# Antibody mutations against a Pectobacterium plasmid stabilization protein

The target, plasmid stabilization protein from Pectobacterium: MSSCKKSEAGRERPPDKIKLTPLAQRDLEAIYLYGLQHFNEESANTYLETIEHAFSAIRHNKIGIERKELGPGLYSFPVARHTLFFLYETDSVIVVRILHQSQGIVRHLKWL

The starting Fv (chains H: and L:, each numbered sequentially): VH: QVQLQESGPGLVKPSETLSLTCTVSGFSVSDFDWHWVRQAPGKGLEWLGVIESDGATNYNTPFTSRLTISVDTSKNQFSLKLSSVTAADTAVYYCARFYKLAIDHWGQGTLVTVSS VL: EIVLTQSPDFQSVTPKEKVTITCRASQSVYFLLHWYQQKPDQSPKLLIKHATTLASGIPSRFSGSGSGTDFTLTINSLEAEDAATYYCQQSSTIPSTFGQGTKLEIK

Predicted complex (target, then binder):
Amino acid sequence: MSSCKKSEAGRERPPDKIKLTPLAQRDLEAIYLYGLQHFNEESANTYLETIEHAFSAIRHNKIGIERKELGPGLYSFPVARHTLFFLYETDSVIVVRILHQSQGIVRHLKWL
Amino acid sequence: QVQLQESGPGLVKPSETLSLTCTVSGFSVSDFDWHWVRQAPGKGLEWLGVIESDGATNYNTPFTSRLTISVDTSKNQFSLKLSSVTAADTAVYYCARFYKLAIDHWGQGTLVTVSS
Amino acid sequence: EIVLTQSPDFQSVTPKEKVTITCRASQSVYFLLHWYQQKPDQSPKLLIKHATTLASGIPSRFSGSGSGTDFTLTINSLEAEDAATYYCQQSSTIPSTFGQGTKLEIK
Repeated sequence: MSSCKKSEAGRERPPDKIKLTPLAQRDLEAIYLYGLQHFNEESANTYLETIEHAFSAIRHNKIGIERKELGPGLYSFPVARHTLFFLYETDSVIVVRILHQSQGIVRHLKWL
Repeated sequence: QVQLQESGPGLVKPSETLSLTCTVSGFSVSDFDWHWVRQAPGKGLEWLGVIESDGATNYNTPFTSRLTISVDTSKNQFSLKLSSVTAADTAVYYCARFYKLAIDHWGQGTLVTVSS
Repeated sequence: EIVLTQSPDFQSVTPKEKVTITCRASQSVYFLLHWYQQKPDQSPKLLIKHATTLASGIPSRFSGSGSGTDFTLTINSLEAEDAATYYCQQSSTIPSTFGQGTKLEIK
């Protein structure tokens, strides 16, 4: 896992605006571990930063494609080789899953 | 306005099957996950189970052999069947909508009494 | 199965006082902890979702805090209409579970 929390000191981030479900947190951890195992720490950190920049984008701009066929209120947004799946709330964005674009979608979108 | 309305017999004999229907208005039943929760008189809330928008079900452990939750999309309804009831199953039964990881709407509740 | 333990079970309080109710989970439920209010002979009503988010139409005197295993519902200035039973619920893990409830009465 990169030092993205430490680098936040030089970049303003509103508190409690991005929330990860347990499954999304596991997805993100698996992505980072894959990067460490198959590349190196710098590449894994850079990829994680790319995903974190996408978190900021979906929070500020309310963007993404509504995916009604996968669930009510669900949105998706592609980032690098993954797709973010998320929900908009009043003052937060809830990331439900972060799935590799090669993965099948139907049963991977379990969040309860 | 969204409304969930439970219906079914208020009295069920021991050993028989309790059967309730929740009628959904304002939304398509196929678009959400649906929960059943009950509350015995004077007691707390007890989660019974869920049917997900794709038809998958999950039941609380004590009910796995007796509970069936199903959906009828043509009537915009979902239903609960609880077999082999005893007096311990006397409760107010609530249907509920699960949306964005929380129950946000509850039906009015219907009391079911199990008695001879 | 995740056990939610509320404290206190019962509290008799004076109007305009601050009330706090706690909910402790036997393992982390992250932010997936919700609070409901139930008045006598009524259905539960969502007060707070996702630990801290006020539900639509709920007065601002209600607030929620916490994450992980320790959560608090606060009523900043109690009103007579707040006499009710309060439940926490987790939606992190199946089966979903409720706390045992906290009954608030007005002195």

Every structure and binding outcome described here is computed rather than measured.

## Step 1. H:aspartate 54 to tryptophan, H:alanine 56 to glutamate, L:lysine 49 to serine

Predicted binding is far weaker than for the starting design, which remains the template, the best design so far. Neither heavy-chain position has a steady contact beforehand, whereas framework residue L:Lys49 forms a salt bridge with target Glu89 (target residues carry no prefix). Losing that bridge may contribute, but the variant cannot be placed reliably.

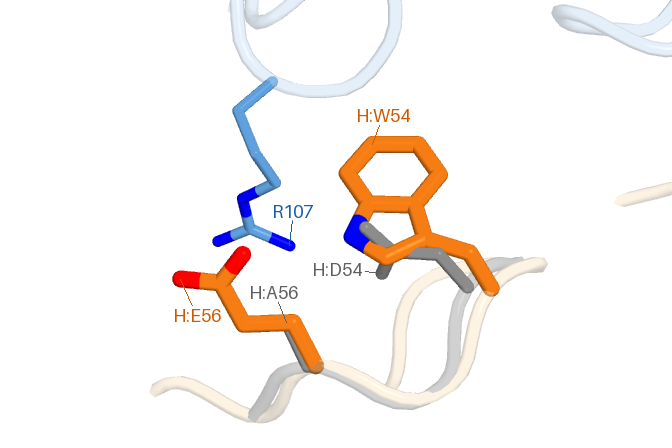
H:Trp54 and H:Glu56 overlaid on the template pose near target Arg107, with old side chains gray, new ones orange and target residues blue. These views use one predicted model apiece and draw its polar contacts as dashes; the description keeps to bonds found in a majority of the models.

## Step 2. H:leucine 101 to phenylalanine, L:phenylalanine 31 to isoleucine

This pair greatly weakens predicted binding. In the template, H:Leu101 of CDR-H3 rests against Leu87 and Trp111, while L:Phe31 of CDR-L1 covers Lys19, Leu20, Thr21 and Ile94. Both replacements are hydrophobic, yet no dependable pose emerges, suggesting that shape also matters.

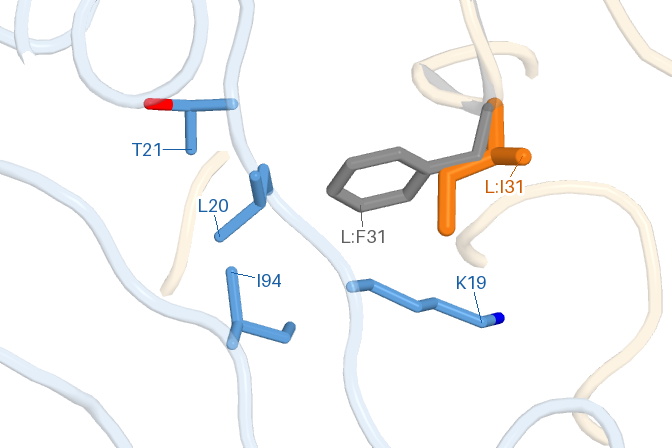
L:Ile31 overlaid on the template pose beside target Lys19, Leu20, Thr21 and Ile94.

## Step 3. L:phenylalanine 31 to alanine

Predicted binding is much weaker, and the pose is uncertain. This single mutation isolates L:Phe31: a methyl group presumably cannot replace a ring that spans the target from Lys19 to neighbouring Ile94.

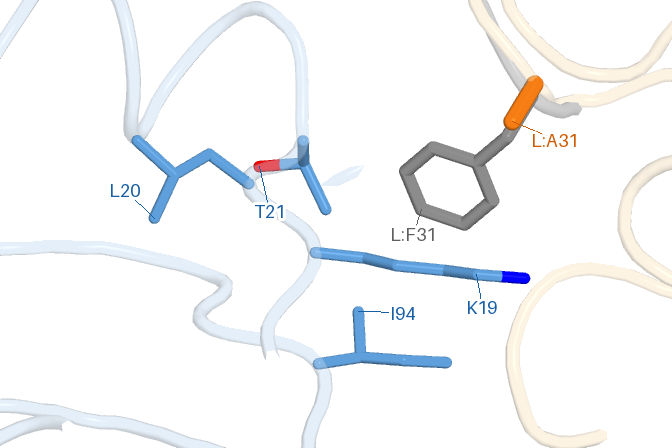
L:Ala31 overlaid on the template pose beside target Lys19, Leu20, Thr21 and Ile94.

## Step 4. H:phenylalanine 32 to tyrosine, H:lysine 100 to arginine, L:isoleucine 94 to tyrosine

The result is weaker predicted binding. H:Tyr32 still meets Pro72, and L:Tyr94 still meets Leu112. H:Arg100 keeps the lysine's packing against Leu87 and Glu89 and its hydrogen bond to the Tyr88 backbone, adding a salt bridge with Glu89. These contacts do not explain the decline.

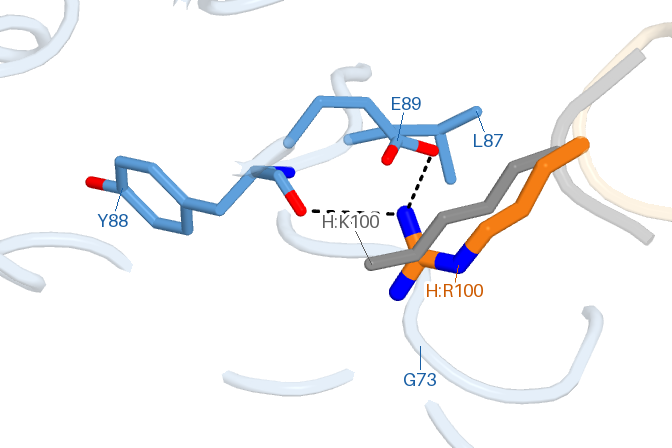
H:Arg100 with target Gly73, Leu87, Tyr88 and Glu89.

## Step 5. H:phenylalanine 32 to tyrosine, L:threonine 93 to serine

Predicted binding is essentially unchanged, so the template stays. Either ring at H:32 lies against Pro72, and L:93 has no steady partner before or after. L:Ile94 loses contact with Leu112 at no evident cost. The decline in step 4 therefore probably involves H:Arg100 or L:Tyr94.

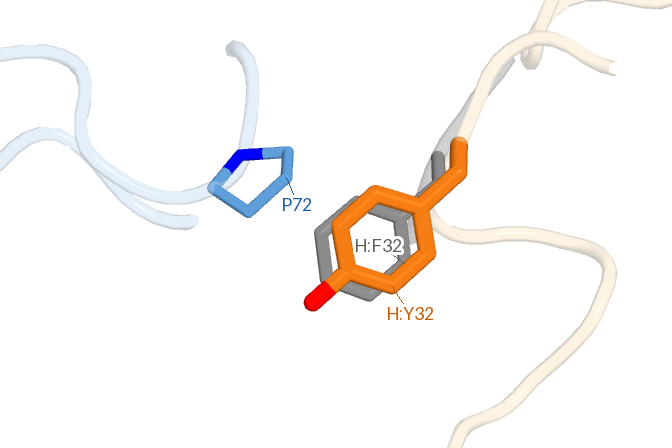
H:Tyr32 with target Pro72.

## Step 6. H:aspartate 54 to threonine, L:tyrosine 30 to arginine, L:histidine 50 to asparagine

Together these make predicted binding far weaker. In the template, L:Tyr30 touches Pro22, while L:His50 makes a backbone hydrogen bond with Lys19 and lies against Glu89 and Ile94. Asparagine may fill that space poorly, but without a reliable pose the cause remains open.

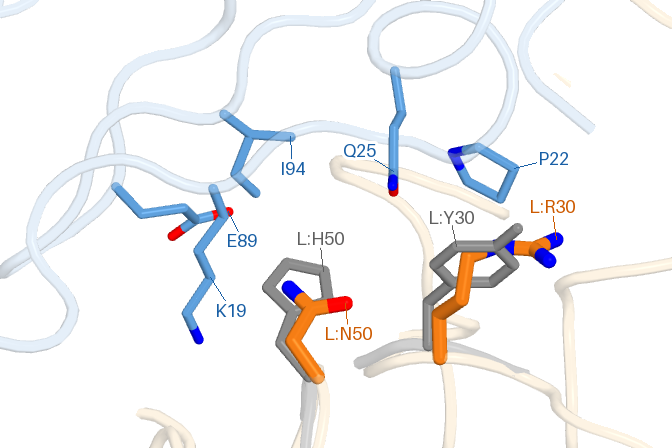
L:Asn50 and L:Arg30 overlaid on the template pose near target Lys19, Pro22, Glu89 and Ile94.

## Step 7. H:tyrosine 99 to asparagine, H:leucine 101 to aspartate

Predicted binding weakens sharply, leaving no trustworthy pose. The original CDR-H3 residues meet nonpolar surfaces, H:Tyr99 at Pro72 and H:Leu101 at Leu87 and Trp111. Burying polar groups there, especially a carboxylate, is likely to be costly.

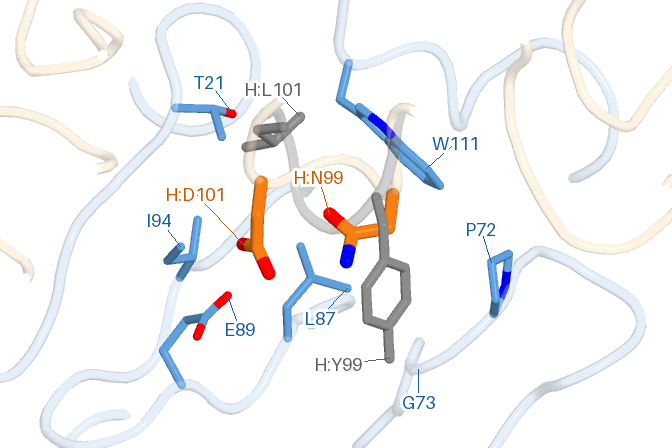
H:Asp101 and H:Asn99 overlaid on the template pose near target Pro72, Leu87 and Trp111.

## Step 8. H:alanine 56 to glutamate, L:threonine 52 to aspartate, L:serine 96 to alanine

Predicted binding is stronger, and all three mutations enter the template. H:56, previously without a steady partner, now forms a salt bridge with Lys110. L:Asp52 pairs with Lys17 and Lys19, where threonine only grazes Lys19. L:96 makes no steady contact in either form, and L:Ile94 leaves Leu112. Charge complementarity is a plausible explanation, though no single mutation can be credited.

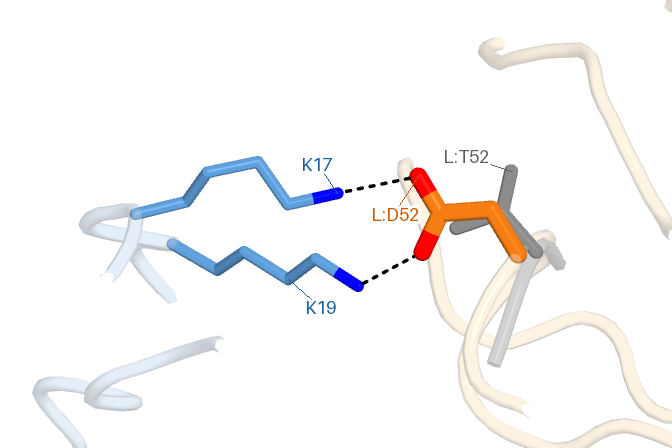
L:Asp52 with target Lys17 and Lys19.

## Step 9. L:tyrosine 30 to serine

This mutation strengthens predicted binding and is carried forward. Serine keeps the contact with helical Pro22. Elsewhere, H:Asp54 gains His108 and H:Tyr99 gains Gly73, while H:Phe32 leaves Pro72. Removing bulk may let the antibody settle more favorably.

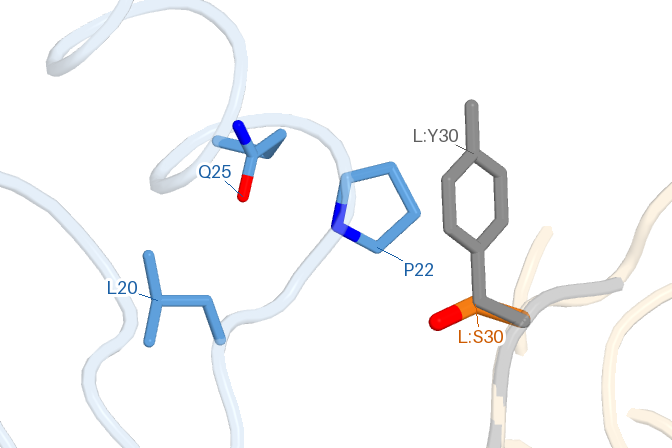
L:Ser30 with target Leu20, Pro22 and Gln25.

## Step 10. H:aspartate 31 to tyrosine, H:lysine 100 to leucine

Far weaker predicted binding follows, with a shifted pose. H:Leu100 retains Leu87 but loses Glu89 and the hydrogen bond to the Tyr88 backbone, which its side chain cannot donate. H:31 trades a faint touch on Pro72 for packing against Glu69, and H:Asp54 parts from His108 and Lys110. New contacts around Gly71 and Pro72 apparently do not compensate.

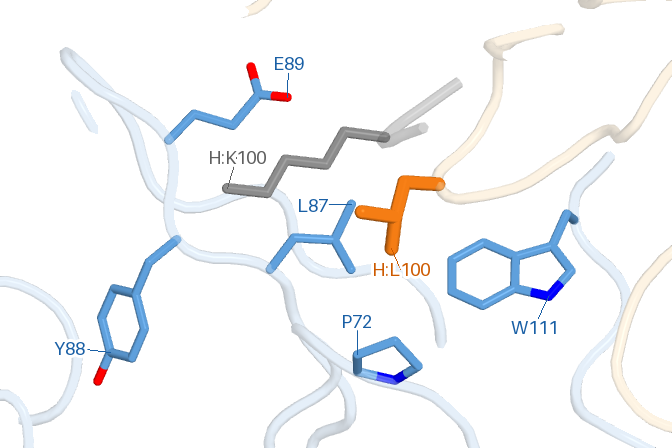
H:Leu100 with target Leu87, Tyr88 and Glu89.

## Step 11. L:leucine 32 to phenylalanine

Predicted binding becomes much weaker. The leucine only brushes Pro22, whereas the ring presses against Thr21, Pro22 and Leu112, and H:Phe98 loses its own hold on Leu112. The added bulk probably crowds the interface.

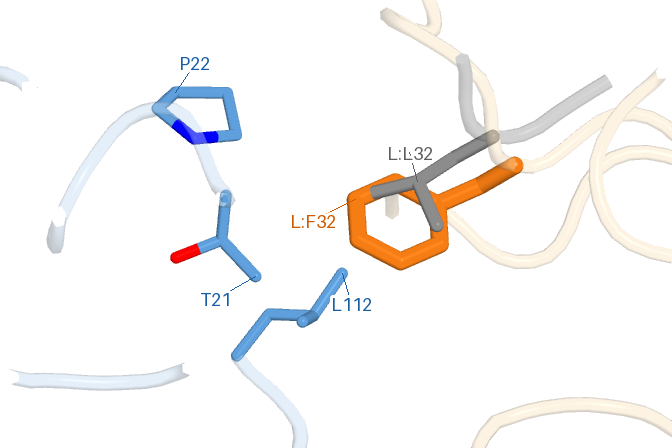
L:Phe32 with target Thr21, Pro22 and Leu112.

## Step 12. H:aspartate 54 to glutamine, L:phenylalanine 31 to leucine, L:serine 91 to isoleucine

Predicted binding holds about level, and the template is kept. The pose shifts, moving L:31 from Lys19, Thr21 and Ile94 to Val96 and Leu112. H:Gln54 gives up His108 and Lys110, and L:91 skims Trp111 instead of Leu112. New interactions, including a salt bridge between H:Asp31 and Lys68, may offset the losses.

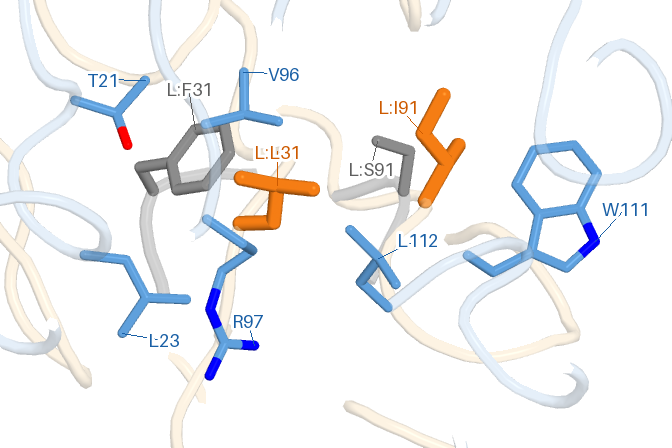
L:Leu31 and L:Ile91 near target Val96, Trp111 and Leu112, with the template overlaid on the new pose.

## Step 13. H:aspartate 54 to leucine

There is no appreciable change in predicted binding, and the mutation is not retained. Leucine meets Leu70 instead of His108, and the salt bridges from H:Glu52, H:Asp54 and H:Glu56 to Lys110 disappear. Either they contribute little, or new packing, including H:Ser53 against Pro72, replaces them.

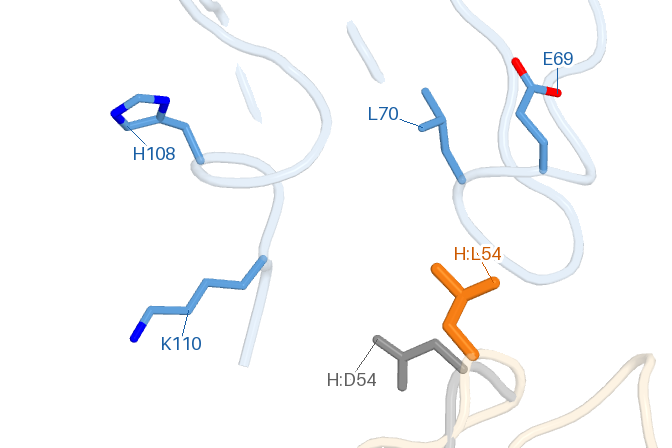
H:Leu54 with target Glu69, Leu70, His108 and Lys110.

## Step 14. H:glutamate 52 to tyrosine, L:serine 92 to leucine

The pair gives stronger predicted binding and joins the template. H:Tyr52 exchanges a salt bridge with Lys110 for packing against Lys110 and Leu112, plus a hydrogen bond to the Leu112 backbone. L:Leu92 sits against Pro22, which serine scarcely reaches. H:His35 also gains Leu112, although H:Leu101 loses it and L:Asp52 loses Lys17. Better nonpolar coverage at either mutated site could explain the gain.

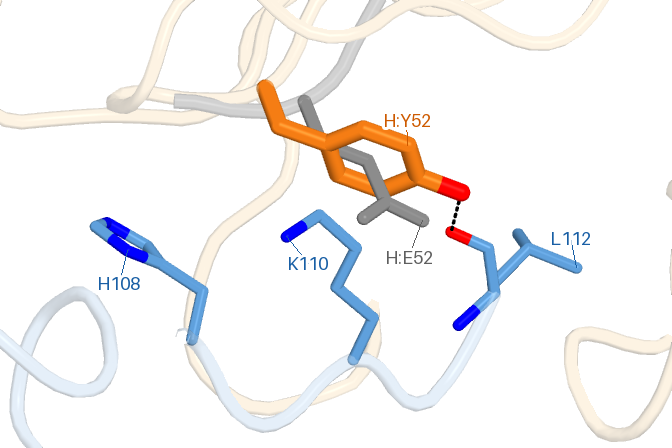
H:Tyr52 with target His108, Lys110 and Leu112.

## Step 15. H:aspartate 54 to glutamine, L:phenylalanine 31 to leucine, L:leucine 92 to valine

Predicted binding is weaker, and the pose moves. L:Leu31 keeps only Thr21 of the ring's partners, L:Val92 loses Pro22, and H:Gln54 leaves His108 and Lys110 for Glu69 and the Lys68 backbone. Two of these mutations are tolerated in step 12, so the difference may lie in the valine or the surrounding sequence.

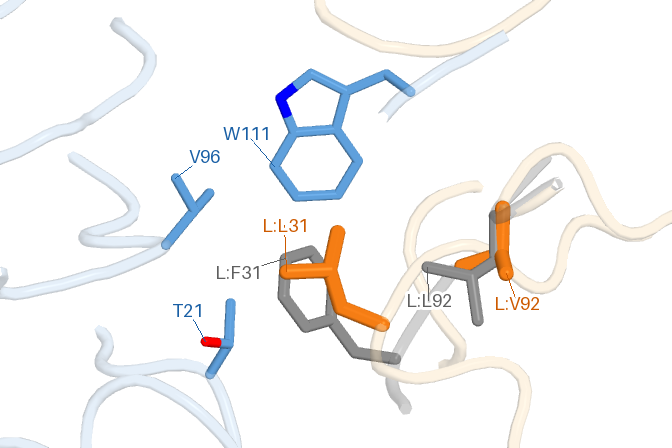
L:Leu31 and L:Val92 near target Thr21, Val96 and Trp111, with the template overlaid on the new pose.

## Step 16. H:tyrosine 99 to serine, H:lysine 100 to arginine, L:histidine 50 to tryptophan

This combination leaves predicted binding far weaker, with no convincing pose. In the template, H:Tyr99 covers Pro72 and Gly73, while H:Lys100 and L:His50 converge on Glu89. Shrinking the first may remove packing, and enlarging the others may cause crowding.

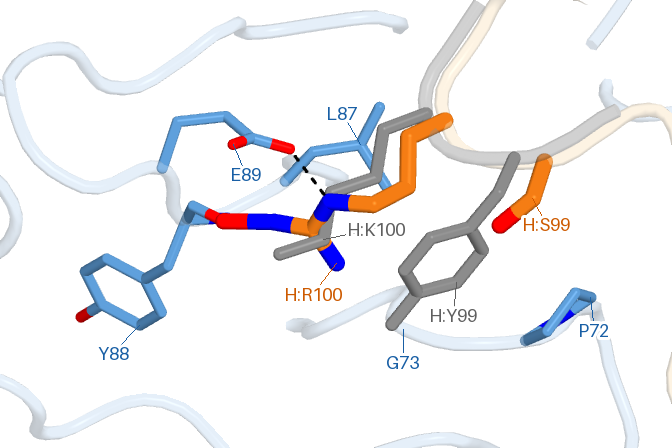
H:Arg100 and H:Ser99 with target Pro72, Gly73, Tyr88 and Glu89.

## Step 17. L:alanine 96 to methionine

Methionine weakens predicted binding. Alanine already touches Leu112 in this template; the longer side chain keeps that contact, but H:His35 loses its own. As in step 11, extra bulk near Leu112 seems to displace another partner.

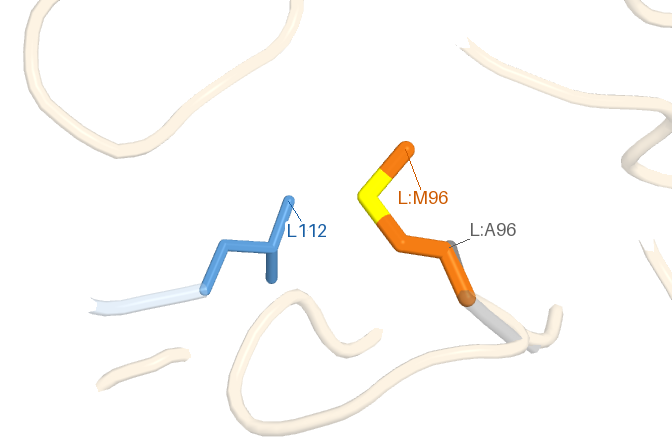
L:Met96 with target Leu112.

## The resulting design

The step 14 template is the best overall, with far stronger predicted binding than the start. It carries H:Tyr52, H:Glu56, L:Ser30, L:Asp52, L:Leu92 and L:Ala96.

Its sequence: VH: QVQLQESGPGLVKPSETLSLTCTVSGFSVSDFDWHWVRQAPGKGLEWLGVIYSDGETNYNTPFTSRLTISVDTSKNQFSLKLSSVTAADTAVYYCARFYKLAIDHWGQGTLVTVSS VL: EIVLTQSPDFQSVTPKEKVTITCRASQSVSFLLHWYQQKPDQSPKLLIKHADTLASGIPSRFSGSGSGTDFTLTINSLEAEDAATYYCQQSLTIPATFGQGTKLEIK

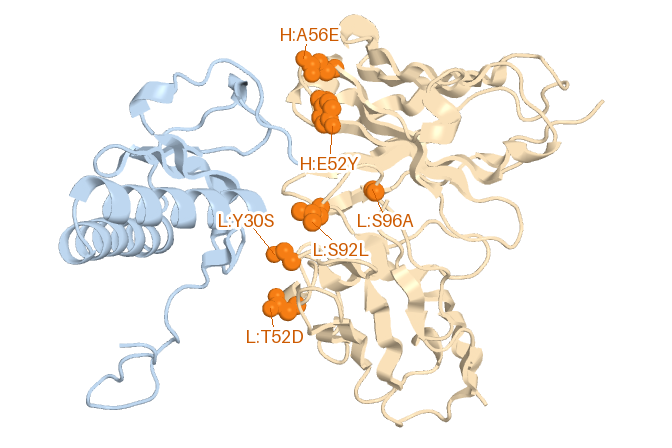
The whole complex, with the target pale blue, the binder pale orange and side chains that differ from the start as orange spheres.

## What this target wants from a binder

Along the target's strands, the predictions favor an aromatic ring at L:31 over Lys19, Leu20 and Ile94, and leucine at H:101 against Leu87 and nearby Trp111. Polar partners surround this core: H:Lys100 at the Tyr88 backbone, L:Lys49 and L:His50 at Glu89, and an acid at L:52 facing Lys19. Among these positions, only L:31 is tested alone.

At the target's C-terminal end, the models favor H:Tyr52, H:Phe98 and a small L:96 around Leu112. Acids near Lys110 fit, although their salt bridges appear replaceable. H:Tyr99 covers the Pro72 loop, while Pro22 suits a small L:30 beside leucine at L:92.

The predictions disfavor stripping L:31 to alanine and enlarging L:32 or L:96. Combinations that replace H:Tyr99, H:Lys100, H:Leu101, L:Lys49 or L:His50 are also expected to bind more weakly, even when they add contacts.